The target was a polymerase nucleotidyl transferase domain-containing protein from Chloroflexota, possibly a single domain of it, with this sequence: MPKRIPANIRKLMKELKEGLARIYGDKLKAVYLYGSYARGDYREGSDVDVMVLLKNYRDYWREYHRSSDYISDISLKYDVTVSYILIKEIQWKEEDKPVVRNIRREGLPA

Its site spanned helices, strands and loops, mixing acidic and basic side chains with exposed hydrophobic ones. The starting binder was an antibody Fv: VH: QVQLVQSGAEVKKPGASVKVSCKAFGYNFTSSFNHWVRQAPGQGLEWVGWIHGNSGIINYAQKFQGRVTMTRDTSISTAYMELSRLRSDDTAVYYCARFALSPSDKEIWGQGTMVTVSS VL: DIQMTQSPSSVSASVGDRVTIACRASESYSDSANWYQQRPGKAPQLLIYATDNLQSGVPSRFSGSGSGTDFTLTINSLQPEDFATYYCQQGDALNHTFGGGTKLEIK

Predicted complex (target, then binder):
């Protein structure tokens, strides 16, 4: 992760990826930072926007809530708000939506 | 008081554009996804897309790709939806909403904006 | 691109009746569905989150069940305020789809 990203956010993203790997195991394919921190136009109080790439899943909300307590804990530890979405590998590869294009363009892998 | 307040009703001719506003009160606009849902008279609900307050990242339903543009102004906690090249079948009430993200989360809807497209 | 089919499209019932509304997704998009109530001239209101979790303030006469592609909303002992249109809904980060609606009318 580039040094232009604040040190606390770089440390958060590394810890977050390690924790999500423990939760999702082989399902976890990548973790991306996007939004204002990835662009460099963040402000005090900006969310840390995260995309979690999973191989697959049957129920989006079940997988979302599987990590929600962990995400809350790490958010508190770093005194930030972590905002996250989950995307399947097939959606990441094949969907031509603005959010997918934007994360491909500006997103930074953890 | 937590609420979403939308701009007033619009009457447009085919081929025109319309821009609807949605102002948030009483919650953190920048941490939220602002959704747009429309309902033609006597018909069901149809999701249009969302914009994230902080990032400005957008996501549209496939049906609206190329005709819808969503923007926001964080300084006034307001989201916008613009629909171009209007047709008569775009006549609908357009709602903005903040969807619940958990069973305990409260879901907030605006009052709706009637857009009428007629010649 | 998931389609949600609700049945019946309308139902007539009396106060005190039990009503069941069905919703079927065209594919196994998600193992859960939400339910909304909409009264005439009003915005939709979320009743049930993720198949069977009642939202705060929703009366216990409402319940939901289902999994995979088949979901059910049940209203026990109908009240006058329950005569409205009901929608099921599924979504993920990229896609959201509502059912066609079920209008519940007084008999």
């Amino acid at each position: 992760m580039p040094k232009r990203i604040p040190a606390n956010i770089r440390k958060l993203m590394k810890e977050l990826k390690e924790g999500l790997a423990r939760i999702y195991g082989d399902k976890l394919k990548a973790v991306y930072l996007y939004g204002s921190y990835a662009r460099g136009d963040y402000r005090e109080g900006s969310d840390v926007d995260v995309m979690v790439l999973l191989k697959n899943y049957r129920d989006y909300w079940r997988e979302y809530h599987r990590s929600s307590d962990y995400i809350s804990d790490i958010s508190l530890k770093y005194d930030v708000t972590v905002s996250y979405i989950l995307i399947k590998e097939i959606q990441w590869k094949e969907e031509d939506k603005p959010v997918v294009r934007n994360i491909r363009r500006e997103g930074l892998p953890a | 008081q937590v609420q979403l307040v939308q701009s007033g009703a619009e009457v447009k001719k085919p081929g025109a554009s319309v821009k609807v506003s949605c102002k948030a009160f009483g919650y953190n606009f920048t941490s939220s996804f602002n959704h747009w849902v429309r309902q033609a008279p006597g018909q069901g609900l149809e999701w249009v897309g969302w914009i994230h307050g902080n990032s400005g990242i957008i996501n549209y339903a496939q049906k609206f790709q190329g005709r819808v543009t969503m923007t926001r102004d964080t300084s006034i906690s307001t989201a916008y939806m613009e629909l171009s090249r209007l047709r008569s079948d775009d006549t609908a009430v357009y709602y903005c909403a903040r969807f619940a993200l958990s069973p305990s989360d409260k879901e907030i809807w605006g009052q709706g904006t009637m857009v009428t497209v007629s010649s | 691109d998931i389609q949600m089919t609700q049945s019946p499209s309308s139902v007539s019932a009396s106060v005190g009746d039990r009503v069941t509304i069905a919703c079927r997704a065209s594919e196994s998009y998600s193992d859960s569905a939400n339910w909304y109530q909409q009264r005439p001239g009003k915005a939709p209101q979320l009743l049930i989150y993720a198949t069977d979790n009642l939202q705060s303030g929703v009366p216990s006469r409402f319940s939901g069940s289902g999994s995979g592609t088949d979901f059910t909303l049940t209203i026990n002992s109908l009240q006058p305020e329950d005569f409205a249109t009901y929608y099921c809904q599924q979504g993920d980060a990229l896609n959201h789809t509502f059912g066609g609606g079920t209008k519940l009318e007084i008999k």

Numbering runs sequentially along each chain. Binder residues carry VH or VL, and unlabelled residues are the target's. Every structure and binding outcome here was computed, with no affinity measurement behind it.

We began with VH S to I at position 55, and VL Y to L at position 29 and S to D at position 32. VH S55 grazed G35, R39 and D49, VL Y29 had no lasting contact, and VL S32 hydrogen-bonded to D59. With these mutations in place, predicted binding fell sharply. No reliable pose emerged, although an aspartate facing D59 would plausibly be repelled.

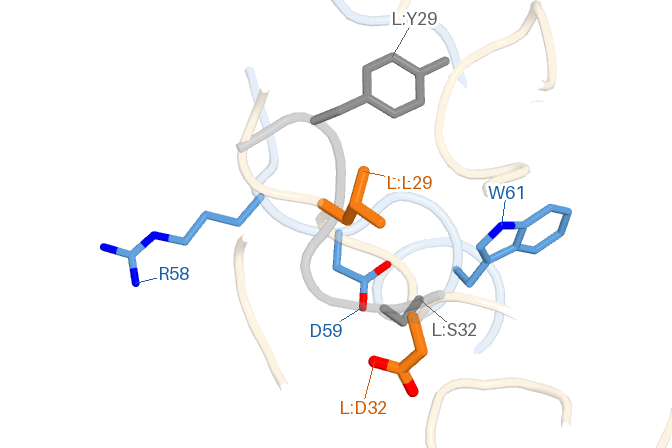
VL S to D at position 32 and Y to L at position 29 are overlaid on the earlier pose, old side chains gray, new orange, and target R58, D59 and W61 blue. The close-ups each come from a single predicted structure, whose polar contacts are dashed; the text counts only contacts that most of the models share.

The next variant combined VH H to K at position 52, N to S at position 54 and I to V at position 58 with VL A to M at position 93. VH H52 brushed D47, D49 and S83, VH N54 met D47, VH I58 met P98 and V99, and VL A93 touched Y60 and I85. The modelled complex was tighter, making this the running best. The lysine formed salt bridges with D47 and D49 and a hydrogen bond to S83, while the methionine also reached W61. Charge pairing and fuller packing may both have helped.

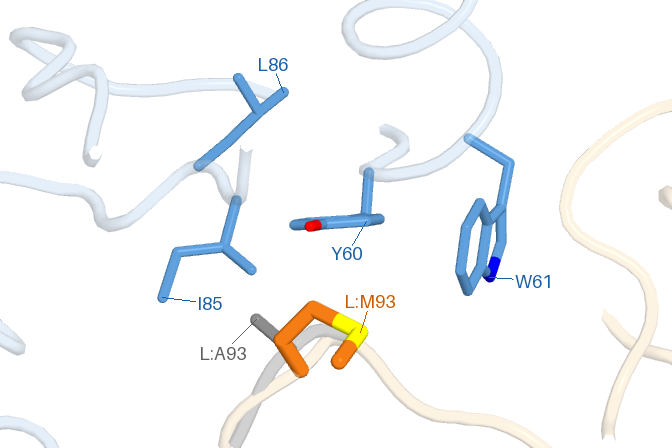
VL A to M at position 93 is shown with Y60, W61 and I85.

Onto that went VH T to R at position 30, and VL D to T at position 92 and L to E at position 94. VH T30 skimmed D47, VL D92 hydrogen-bonded to Y57 and Q91, and VL L94 rested against Q91, E95 and V100. Predicted binding was far weaker than for the running best. The pose changed, leaving the glutamate without a partner, perhaps because its charge suited neither V100 nor E95.

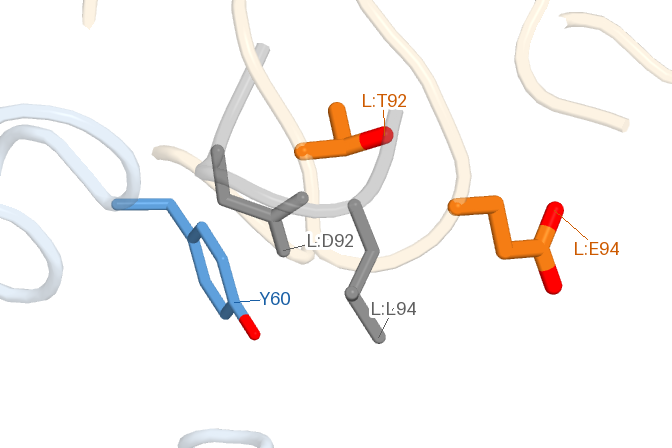
VL L to E at position 94 and D to T at position 92 are overlaid near Y60.

Then came VH K to H at position 52, S to N at position 54, S to T at position 102 and S to R at position 104. VH K52 paired with D47 and D49, VH S54 touched D47, VH S102 grazed H65, and VH S104 was free. Against the running best, this variant ranked lower for predicted binding. The asparagine bonded to D49 and the threonine met Y64, which apparently did not compensate for the lost salt bridges.

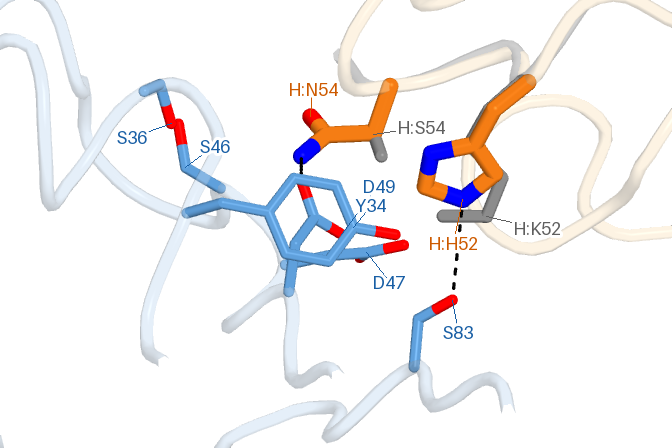
VH K to H at position 52 and S to N at position 54 appear with D47, D49 and S83.

Another variant carried VH S to D at position 55 and L to Y at position 101, with VL D to E at position 31. The original residues lay by D49, W61 and R58, respectively. Computed binding fell. The tyrosine added packing against Y64 and the glutamate kept hold of R58, but the new aspartate sat close to D49, a likely source of repulsion.

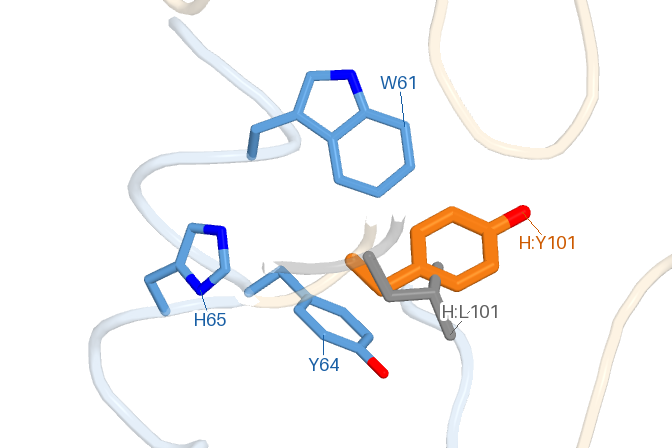
VH L to Y at position 101 is shown with W61, Y64 and H65.

VH S to A at position 31 came with VL D to N at position 31, D to E at position 92 and M to W at position 93. VH S31 bonded to D47, VL D31 to R58, and VL D92 to Y57 and Q91, while VL M93 nestled against Y60, W61 and I85. The predicted complex was much weaker. Tryptophan may have been too bulky, but no dependable pose was available to check.

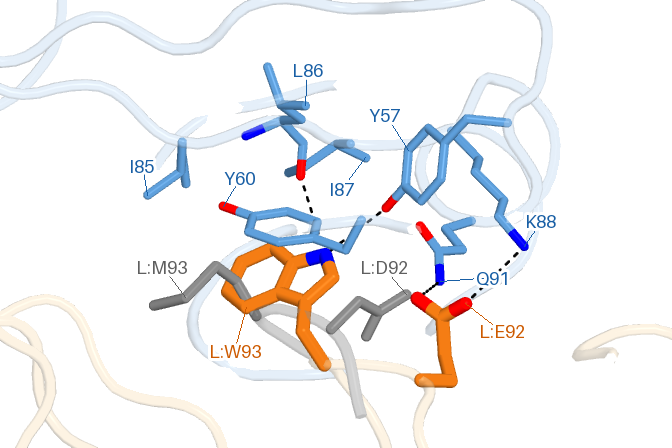
VL M to W at position 93 and D to E at position 92 appear with Y60, I85 and Q91.

Next, VH W to F at position 50 joined VL Y to T at position 29, S to D at position 30 and N to Y at position 95. VH W50 covered V99, VL Y29 and VL S30 brushed R58, and VL N95 hydrogen-bonded to E95 and K97. Expected binding was far weaker than for the running best. The pose shifted, neither new aromatic held a contact, and VH K52 lost its salt bridge to D47. The replaced tryptophan and asparagine may have helped seat the antibody.

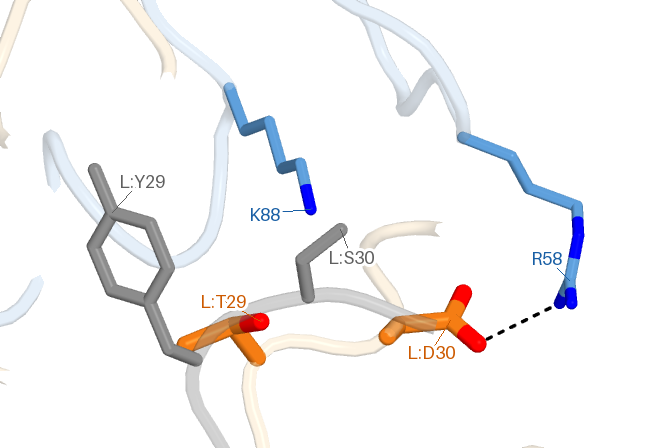
VL S to D at position 30 and Y to T at position 29 are overlaid near R58 and K88.

We turned to VH K to T at position 52, I to V at position 57 and S to R at position 104. The lysine held D47, D49 and S83, the isoleucine touched Y34, V99 and N102, and the serine was unengaged. This variant ranked higher for predicted binding and became the running best. Neither threonine nor arginine made steady contact, and the valine kept Y34 and V99. However, VH S54 and VH S55 now bonded to the backbone of D47 and S36, respectively. Smaller side chains perhaps let CDR-H2 settle closer, offsetting the lost salt bridges.

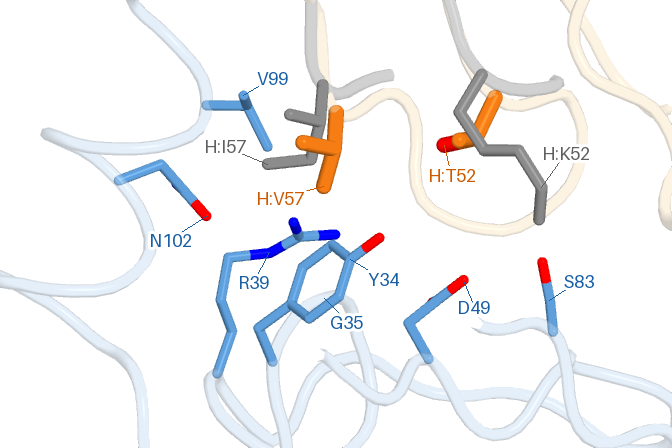
VH I to V at position 57 and K to T at position 52 appear with Y34, D49 and V99.

From there came VH S to N at position 54, V to I at position 57 and S to T at position 102. VH S54 held D47, VH V57 met Y34 and V99, and VH S102 skimmed H65. Modelled binding fell. The replacements found similar partners, but VH S55 lost G35 and S36, suggesting that added bulk displaced the loop.

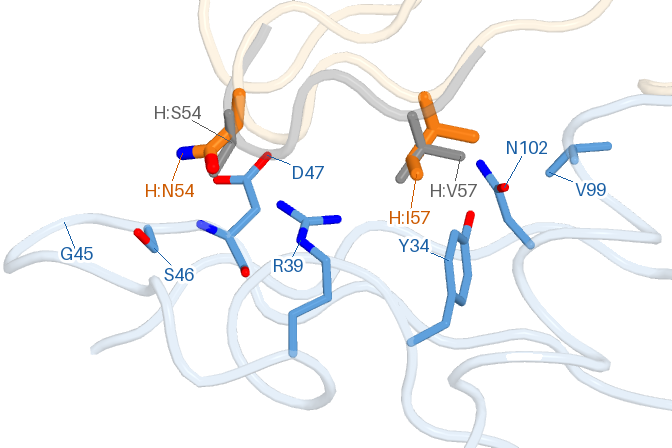
VH V to I at position 57 and S to N at position 54 appear with Y34, D47 and V99.

The following variant had VH S to N at position 55 and N to W at position 59, with VL S to K at position 30. VH S55 lay against G35 and hydrogen-bonded to S36, R39 and D49, VH N59 touched V99, and VL S30 grazed R58 through Y60. The computed complex was far weaker and could not be placed reliably. The snug space around VH S55 may not have admitted anything larger.

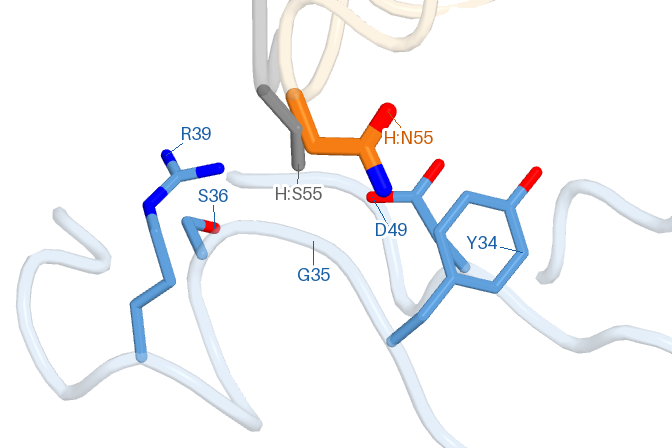
VH S to N at position 55 is overlaid near G35, S36, R39 and D49.

VH S to N at position 54 and V to I at position 57 then returned, with VH F to L at position 99 and VL D to N at position 92. VH S54 held D47, VH V57 met Y34 and V99, VH F99 had no steady partner, and VL D92 engaged Y60 and Q91. Predicted binding was much weaker than for the running best. With the pose uncertain, contacts could not explain why.

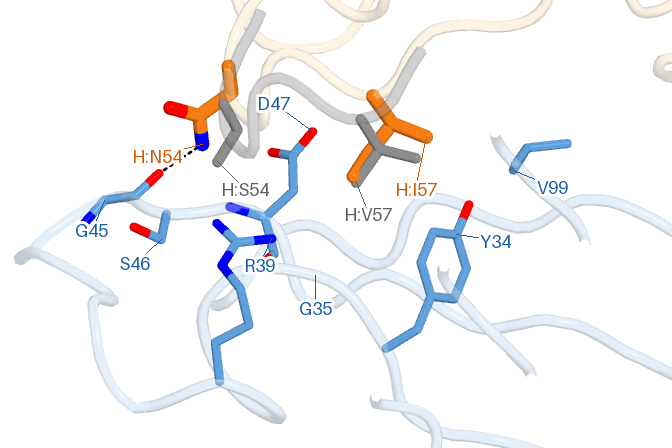
VH V to I at position 57 and S to N at position 54 are drawn with Y34, D47 and V99.

VH V to A at position 58 accompanied VL D to N at position 92, L to G at position 94 and N to Y at position 95. VH V58 paired backbones with V99, VL D92 bonded to Q91, VL L94 pressed against I87, Q91 and V100, and VL N95 bonded to K97. This variant ranked far lower for predicted binding. The antibody sat differently, with the replacements making faint contact at most. Stripping away the leucine plausibly removed a hydrophobic anchor.

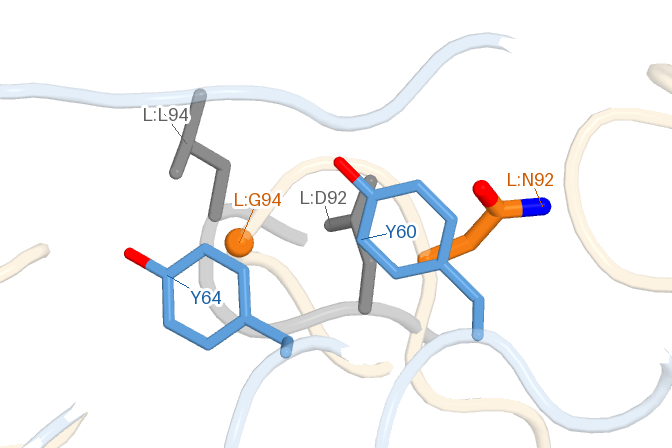
VL L to G at position 94 and D to N at position 92 are overlaid near Y60 and Y64.

Next were VH T to H at position 52, S to N at position 54, V to I at position 58 and S to T at position 102. VH T52 was free, while the others lay by D47, V99 and H65, respectively. Computed binding dropped steeply. The histidine bonded to S83, the asparagine bonded to D49 and the isoleucine reached P98, yet VH S55 lost G35 and S36. Loop fit seemingly mattered more than added contacts.

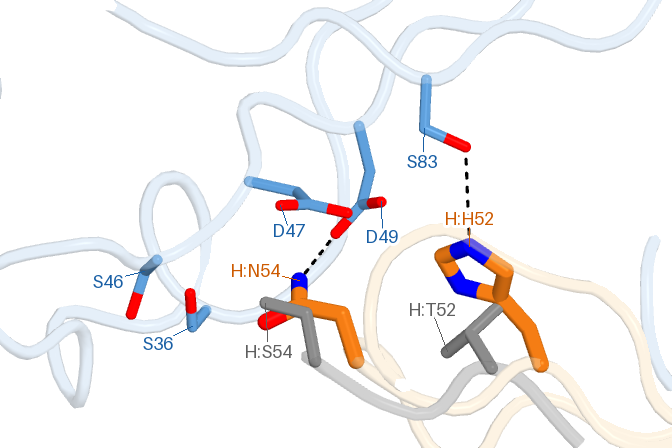
VH S to N at position 54 and T to H at position 52 appear with D47, D49 and S83.

Another variant brought VH S to Q at position 55 and R to N at position 104, with VL S to H at position 32. VH S55 bonded to S36, R39 and D49, VH R104 was unengaged, and VL S32 bonded to D59. The modelled complex was far weaker, without a trustworthy pose. Either serine may have occupied a space too small for its replacement.

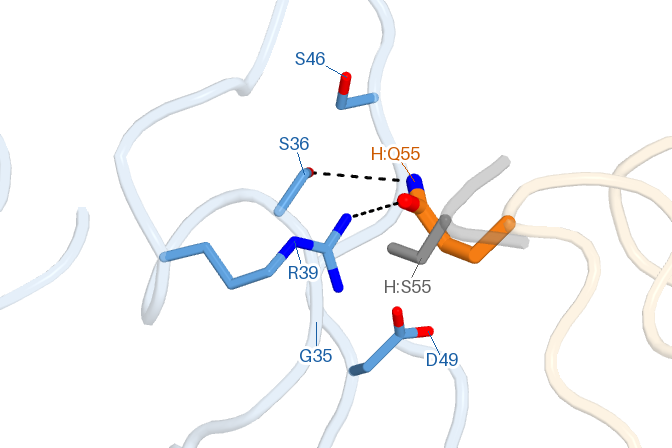
VH S to Q at position 55 is shown with G35, S36, R39 and D49.

VH T to H at position 30, F to W at position 33 and N to M at position 59 came with VL S to V at position 30. VH F33 leaned on I85 and VH N59 on V99, while VH T30 grazed D47 and VL S30 grazed R58 through Y60. Expected binding was much weaker than for the running best. No pose was reliable enough to reveal a cause.

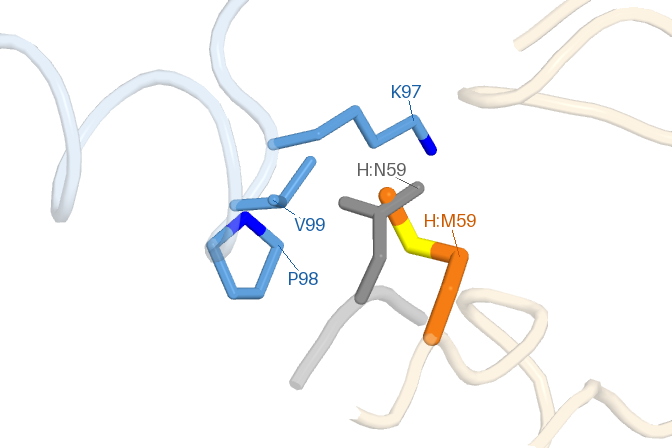
VH N to M at position 59 is shown with K97, P98 and V99.

Then came VH V to F at position 57, N to M at position 59 and R to H at position 104. The valine touched Y34 and V99, the asparagine touched V99, and the arginine was free. This variant ranked far lower for predicted binding. The phenylalanine additionally reached N102 and E106, and the methionine K97, but VH S54 and VH S55 lost their bonds to the backbone of D47 and S36. Extra bulk probably pried the loop away.

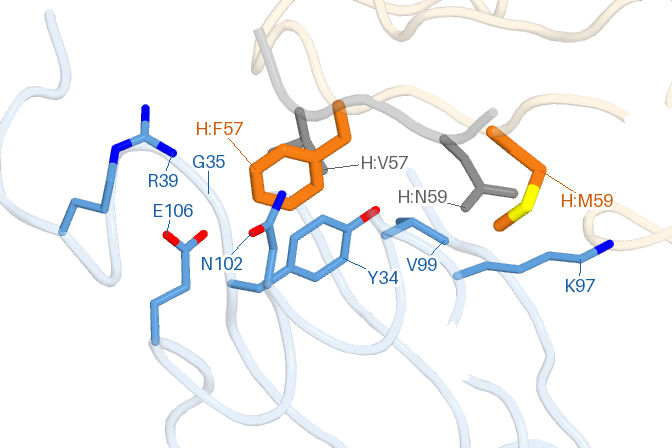
VH V to F at position 57 and N to M at position 59 appear with Y34, K97, V99 and N102.

VH F to Y at position 33 and T to K at position 52 were combined with VL S to N at position 30. The phenylalanine rested on I85, the threonine was free, and the serine brushed R58 through Y60. Predicted binding rose, and these mutations were kept. The lysine regained D47, D49 and S83, and the asparagine lay against D59 and bonded to the Y60 backbone, while the tyrosine made only light contact. VH S54 and VH S55 lost their bonds to D47 and S36, but salt bridges and a better-attached CDR-L1 likely outweighed that.

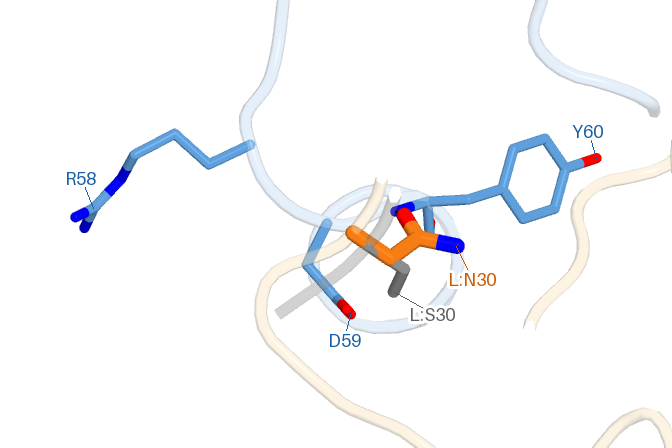
VL S to N at position 30 is shown with R58, D59 and Y60.

That variant was the overall best, predicted to bind far better than the start. It carried the new residues VH Y33, VH K52, VH S54, VH V57, VH V58, VH R104, VL N30 and VL M93: VH: QVQLVQSGAEVKKPGASVKVSCKAFGYNFTSSYNHWVRQAPGQGLEWVGWIKGSSGVVNYAQKFQGRVTMTRDTSISTAYMELSRLRSDDTAVYYCARFALSPRDKEIWGQGTMVTVSS VL: DIQMTQSPSSVSASVGDRVTIACRASESYNDSANWYQQRPGKAPQLLIYATDNLQSGVPSRFSGSGSGTDFTLTINSLQPEDFATYYCQQGDMLNHTFGGGTKLEIK

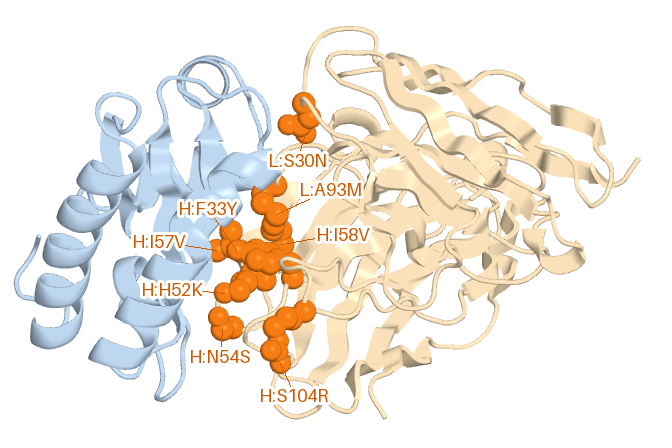
The whole complex shows the target in pale blue, the binder in pale orange, and side chains changed from the start as orange spheres.

So what did this target want? Mutations always came in groups, so individual preferences remained inferences. The predictions favored lysine at VH 52 facing D47 and D49, although threonine was tolerated, within a compact CDR-H2 with serines at VH 54 and VH 55 and valine at VH 57. They favored keeping VH W50, VH N59 and the VH 58 backbone against V99, and VH L101 against W61.

On VL, they favored small polar residues at positions 30 and 32 beside D59, aspartate at 92 for Q91, methionine at 93 against Y60 and I85, leucine at 94 against I87 and V100, and asparagine at 95 for E95 and K97. They disfavored new acids beside D49, D59 or E95, loss of those CDR-L3 anchors, and extra bulk at VH positions 54, 55, 57 and 59, even when it added contacts.